The target is a STAS domain-containing protein from Gammaproteobacteria.

Target sequence: MTVSISQTADFQVFGFSKDLTIFNVHDCLEQLQPVLEKKPEKVLLDLSEIEDIDTAGLQLVWWLVLQLQQQGMAKVTGADNGVVQRLLDIYQFEFPDNLE

Starting minibinder sequence: HEREKRDELYRHYEKFITSLEAQAREIRKNPDPGESKEEIREKLSKALRASLDSFDRYIKAAKEEN

Computed backbone of the complex, before any changes:
Amino acid sequence: MTVSISQTADFQVFGFSKDLTIFNVHDCLEQLQPVLEKKPEKVLLDLSEIEDIDTAGLQLVWWLVLQLQQQGMAKVTGADNGVVQRLLDIYQFEFPDNLE
Amino acid sequence: HEREKRDELYRHYEKFITSLEAQAREIRKNPDPGESKEEIREKLSKALRASLDSFDRYIKAAKEEN
């Protein structure tokens, strides 16, 4: 399992680990769907444990941020992870800031 | 029936995203003559946004499969 679902005092946490690629983004989304249906208001997307990511993985995270920010706060943490940062550099992309 | 549509959209998205990565690397490695750094960034931004729209279509199809 490459996605974990947990809760801190303030945040619903989606932790991504190992691979987040075209081969598993569908499975990750399926695992997240029940929680997404609850419309969590504060979500943290943690990329720090990712070992491999491709453009499909990047898009899943970006899509999640955009959906979640429509109804509350969503933050990305751990994007300074080397494999994630290298991919972001290819596109010169930054995840959008949460503007409450 | 809807499952088959979802699987087709996913295969289409998969081909698109694989091509997009190659395209992005080529844009950076071999820019058009006279392209500025800003023009290259704009090309990359447009391609990534178009891909996001394709991903959104796939996700909506997957939800309708319920």

All structures and outcomes here come from computation, and none has been measured in an experiment.

What happens when the starting binder takes L to M at position 20 and E to F at position 21?

Prediction: The variant ranks lower, and the model cannot place it reliably on the target. In the binder's first helix, L20 rests on target Y91, while E21 hydrogen-bonds to target T55. Phenylalanine would relieve the like-charge pairing of E21 with target D54 but could not make those bonds. Either substitution may be responsible.

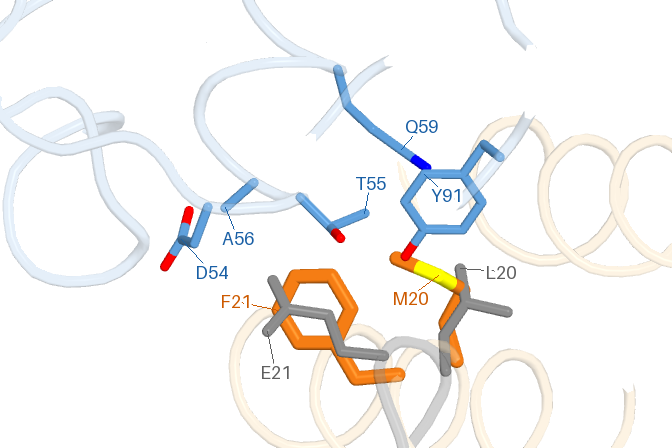
E to F at position 21 and L to M at position 20, overlaid on the earlier pose near target D54, T55 and Y91, with old side chains gray, new ones orange and target residues blue. Only one of the repeated predictions is pictured each time, with dashes for its possible hydrogen bonds; the discussion ignores those that don't recur across predictions.

How does the starting design respond to R to T at position 6 and F to Y at position 55?

Prediction: It underperforms in silico, with no dependable bound structure. Binder R6 only grazes target H26, whereas F55, in the second helix, lies against target Q59, L60 and W63. A hydroxyl may be hard to accommodate on that largely nonpolar surface, though the effect of T6 cannot be separated out.

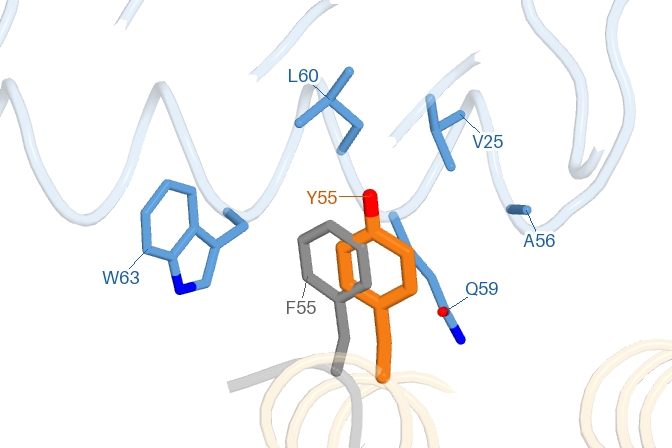
F to Y at position 55, beside target Q59, L60 and W63.

What about R to Y at position 6 with Y to R at position 58?

Prediction: The pair is expected to reduce affinity, and the binding mode is uncertain. Both binder positions lie near target H26, but Y58 makes the firmer contact. Trading its ring for a flexible, charged chain may remove useful packing. The starting design remains the best so far.

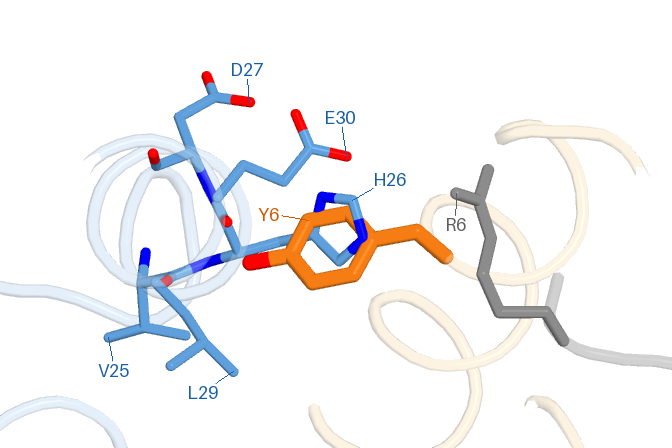
R to Y at position 6, overlaid on the earlier pose near target H26, D27 and E30.

What follows from I to T at position 17, L to F at position 48 and D to E at position 56?

Prediction: This design is expected to be a much stronger binder, and all three substitutions are carried forward. Binder F48 keeps the leucine's contacts with target L58, W62, Y91 and F93, and packs against target Q59 in place of a backbone hydrogen bond. A larger ring plausibly fills this aromatic pocket better, although the step does not isolate it. Binder T17 still meets target T55, while E56 gives up the aspartate's hydrogen bond to target W63. Elsewhere, binder S45 gains a backbone-to-backbone bond with target Y91, and binder E21 loses its bond to the backbone of target T55.

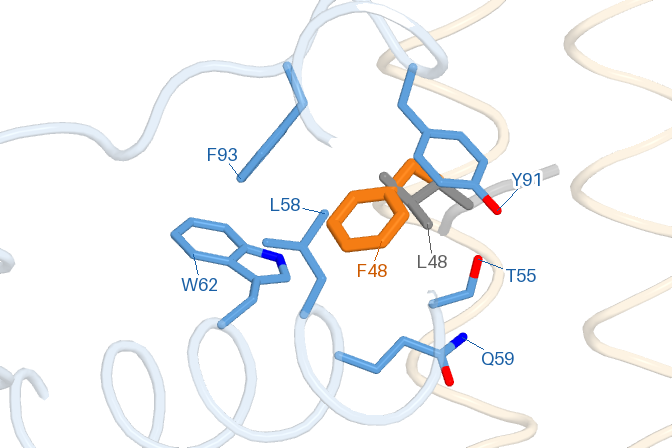
L to F at position 48, among target L58, W62, Y91 and F93.

How does this design fare with R to S at position 41 and L to D at position 52?

Prediction: It ranks far lower. Binder L52 covers target Q59, W62 and W63, but D52 just brushes W62. A short carboxylate is probably a poor partner for two tryptophan rings. Binder S41 also loses most of the arginine's contact with target Q92, so packing thins at both sites.

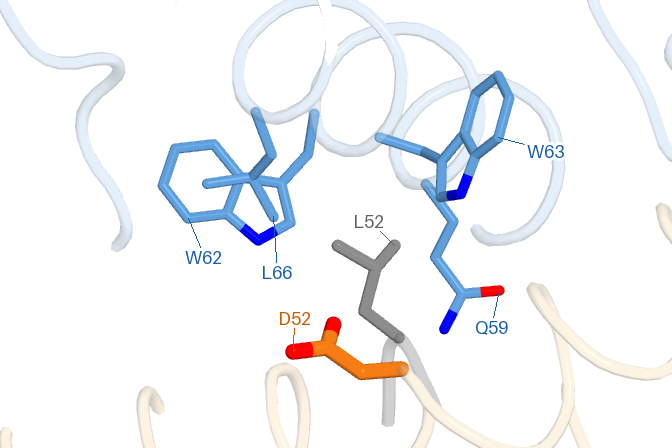
L to D at position 52, beside target Q59, W62 and W63.

Suppose the binder takes F to Y at position 48 and F to L at position 55. What is the result?

Prediction: The variant is much less likely to bind, by the model, which finds no convincing placement for it. Tyrosine would bring a hydroxyl into the pocket lined by target L58, W62, Y91 and F93, and leucine would offer less surface to target L60 and W63. Either could be costly.

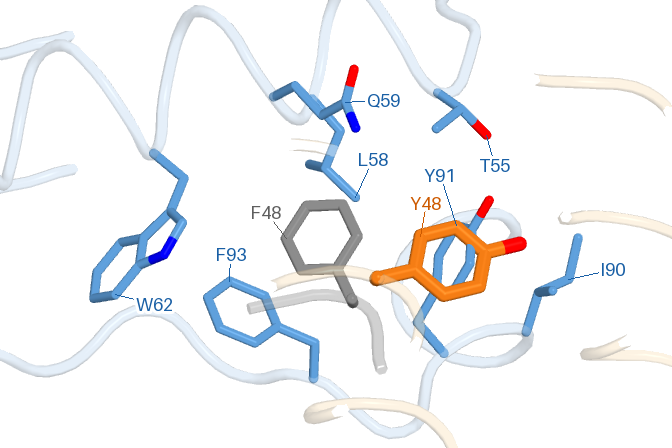
F to Y at position 48, overlaid on the earlier pose among target L58, W62, Y91 and F93.

What is the effect of L to V at position 44 and L to M at position 52?

Prediction: The pair outperforms in silico and joins the best design so far. Binder V44 still touches target Y91 and Q92, and M52 still spans target Q59, W62 and W63. Unchanged partners do little to explain the gain, though flexible methionine may mould well to the tryptophans. Nearby, binder E21 settles against target I90, and binder R28 shifts from I90 to target Q92.

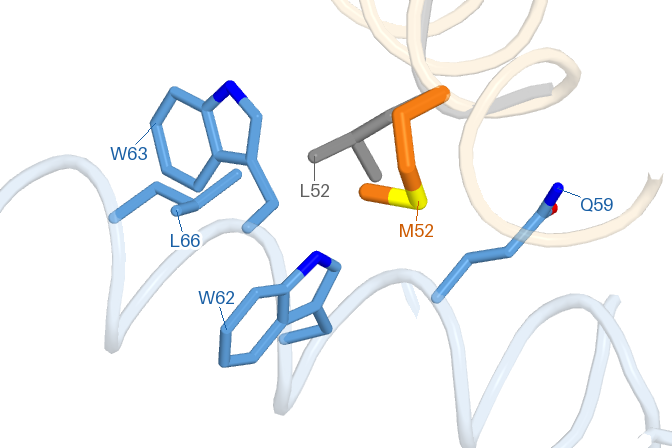
L to M at position 52, beside target Q59, W62 and W63.

Where does the design stand with R to Y at position 6, E to K at position 14 and V to L at position 44?

Prediction: It is expected to be a weaker binder. Binder Y6, like the arginine, hardly reaches target H26, and K14 adds only faint contact with target I22 and D54. L44 meets the same target residues as valine, Y91 and Q92. Binder E21 trades its packing on target I90 for a hydrogen bond to target T55. This step and the previous one both fit a preference for valine at position 44, without establishing it.

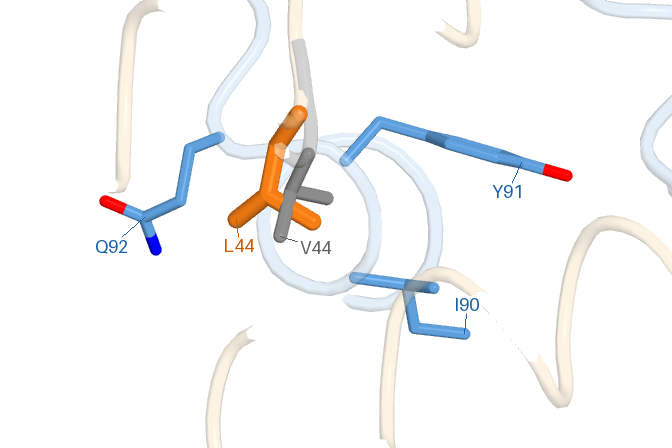
V to L at position 44, near target I90, Y91 and Q92.

What comes of R to V at position 49, F to M at position 55 and N to Y at position 66?

Prediction: Affinity is expected to fall sharply, and no trustworthy complex emerges. Binder R49 has little contact to lose, only skimming target F93. However, methionine removes the ring lying against target Q59, L60 and W63, and tyrosine may be too bulky to reproduce the hydrogen bonds from the binder's terminal N66 to target H26 and E30.

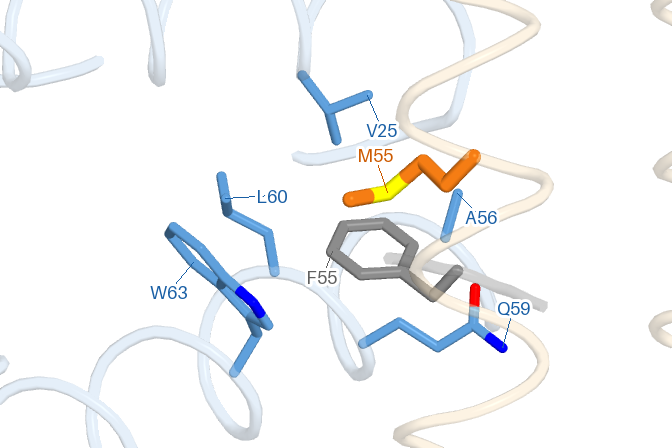
F to M at position 55, beside target Q59, L60 and W63.

How do A to M at position 62 and N to S at position 66 affect the design?

Prediction: Together they are expected to enhance affinity, and both are kept. Binder M62 packs against target H26 as alanine does, perhaps covering more of the ring with its longer chain. Serine, small and polar, preserves the hydrogen bonds to target H26 and E30. Binder F55 also picks up a contact with target V25.

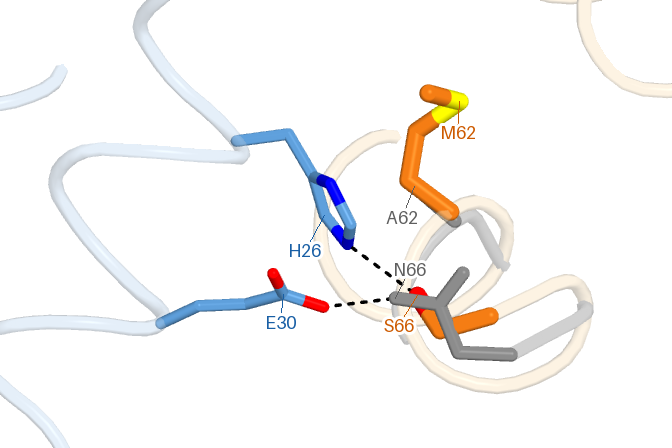
A to M at position 62 and N to S at position 66, near target H26 and E30.

What does the model make of R to Y at position 49, F to L at position 55 and M to F at position 62?

Prediction: The variant underperforms by a wide margin in silico. Binder L55 retains only target Q59, losing target V25, L60 and W63, which suggests that leucine is too small to span this patch. Binder Y49 moves from target F93 to W62, F62 stays on target H26, and V44 loses target Q92. The shrunken patch is a plausible cause, though not an isolated one.

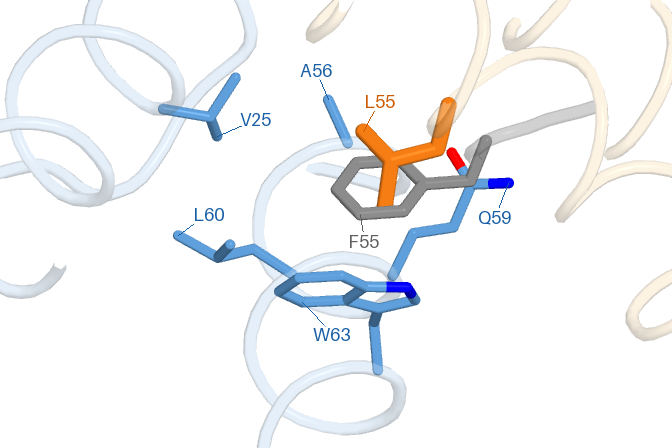
F to L at position 55, near target V25, Q59, L60 and W63.

What happens with R to L at position 28 and M to E at position 52?

Prediction: The design ranks much lower. Binder L28 still touches target Q92 but cannot make the arginine's salt bridge and hydrogen bond with target D89. Binder E52 reaches target W62, W63 and L66 while losing Q59. As with aspartate earlier, a charge against this hydrophobic surface is probably unfavorable, even when the side chain is long enough to pack.

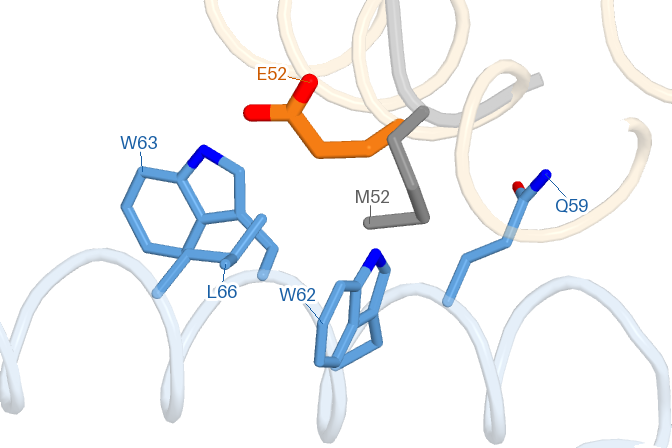
M to E at position 52, near target Q59, W62, W63 and L66.

How does the binder respond to Y to I at position 10 and K to E at position 63?

Prediction: It is more likely to bind, by the model, and becomes the best design so far. Binder Y10 only skims target I22 and F23, whereas I10 packs against F23, so a compact hydrophobic group may suit this loop. Binder Y58 gains contact with target I22. Binder E63 remains peripheral, lightly touching target H26 and Q33, and its share of the gain is unclear.

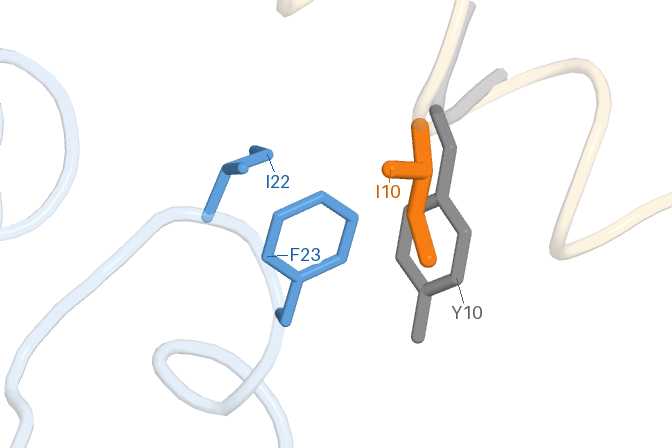
Y to I at position 10, beside target I22 and F23.

What is the outcome of Y to H at position 13 and L to E at position 20?

Prediction: A much weaker binder is expected. Binder H13 keeps the tyrosine's packing on target I22 and its hydrogen bond to target Q59. Binder E20 still lies on target Y91, but putting a charge against that ring may be costly. Farther away, binder F55 loses target V25, and binder S66 loses its bond to target H26.

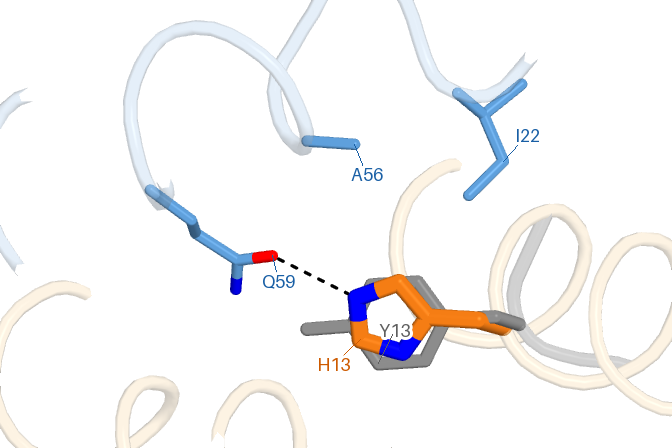
Y to H at position 13, near target I22, A56 and Q59.

What if the substitutions are E to I at position 14, R to I at position 41 and I to V at position 59?

Prediction: They are expected to reduce affinity greatly. Each position keeps its partners: binder I14 meets target I22, I41 meets target Q92, and V59 meets target L29 and W63. Those contacts do not explain the drop. Despite some new contacts elsewhere, binder I10, R28 and F55 lose target F23, Q92 and V25 respectively, which may reflect a shift in how the helices sit.

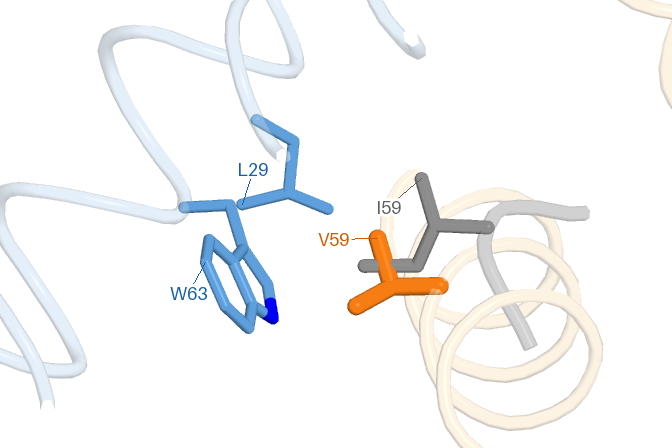
I to V at position 59, beside target L29 and W63.

How do T to S at position 17 and M to S at position 62 compare with the best design so far?

Prediction: The variant ranks far lower. Binder S17 and S62 still touch target T55 and H26 respectively, but both offer less nonpolar surface, which probably loosens the fit. The backbone bond between binder S45 and target Y91 disappears, as does the contact between binder F55 and target V25.

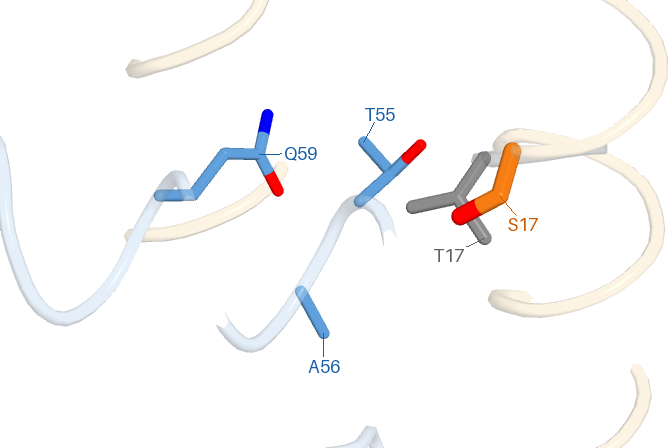
T to S at position 17, near target T55, A56 and Q59.

What do S to N at position 45 and A to I at position 47 do?

Prediction: The ranking is essentially unchanged, and neither is adopted. Binder N45 keeps the backbone bond to target Y91 and adds a hydrogen bond to the backbone of target Q92, while I47 comes just within reach of Y91. Binder L20 and E21 lose their packing on target Y91 and I90 respectively, so gains and losses may cancel.

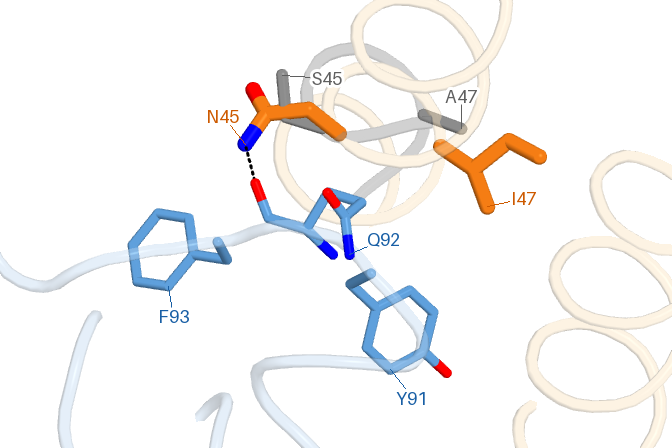
S to N at position 45 and A to I at position 47, near target Y91, Q92 and F93.

What results from F to H at position 55 and Y to F at position 58?

Prediction: The pair underperforms in silico. Binder H55 keeps target Q59, L60 and W63 and adds a hydrogen bond to Q59, but no longer reaches target V25. The smaller, more polar ring may suit this patch less well. Binder F58 also has only glancing contact with target I22 and V25, where tyrosine packs on I22, and binder S66 loses its bond to target H26.

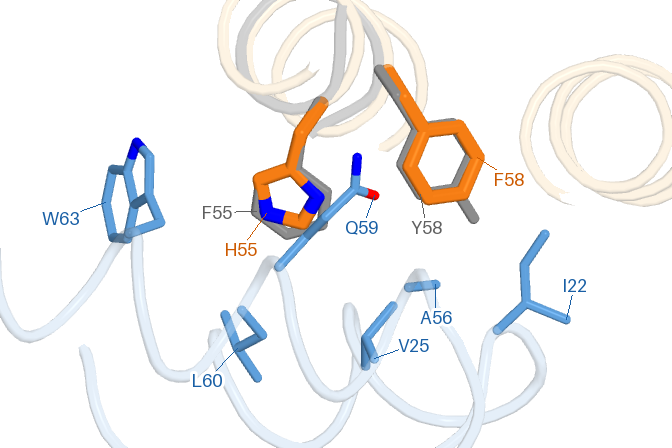
F to H at position 55 and Y to F at position 58, near target I22, V25, Q59, L60 and W63.

The best design overall is the one completed by Y to I at position 10 and K to E at position 63. It also carries T17, V44, F48, M52, E56, M62 and S66. It ranks far above the starting design, and its interface is predicted with confidence.

Final sequence: HEREKRDELIRHYEKFTTSLEAQAREIRKNPDPGESKEEIREKVSKAFRASMDSFERYIKAMEEES

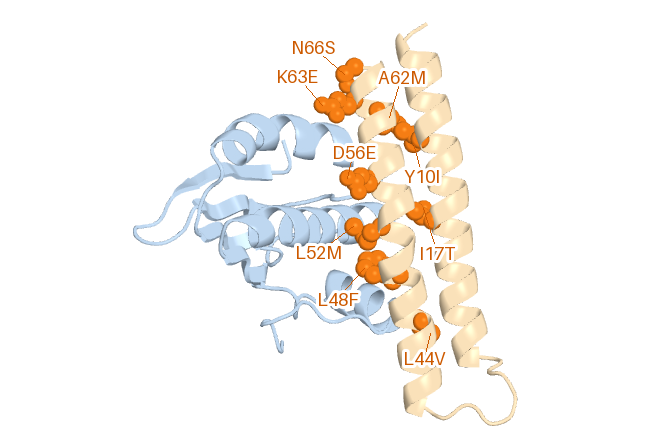
The final complex, with the target pale blue, the binder pale orange and side chains that differ from the start shown as orange spheres.

The predictions favor a hydrophobic face along the binder's second helix, although every step changes several residues and single-position preferences remain inferences. That face has phenylalanine at position 48 against target L58, Y91 and F93, methionine at 52 across target W62 and W63, and phenylalanine at 55 over target V25, L60 and W63. Around it, the favored binder residues are I10 on target F23, T17 on target T55, L20 and V44 on target Y91, I59 on target L29 and M62 on target H26.

Polar contacts complete the modelled interface: binder Y13 and S51 bond to target Q59, R28 to the backbone of target D89, the backbone of S45 to target Y91, and a small polar residue at 66 to target H26 and E30. The predictions argue against acidic side chains at binder positions 20 and 52, against shrinking both 17 and 62 to serine, and against replacing F55, since every variant with tyrosine, leucine, methionine or histidine there ranks lower.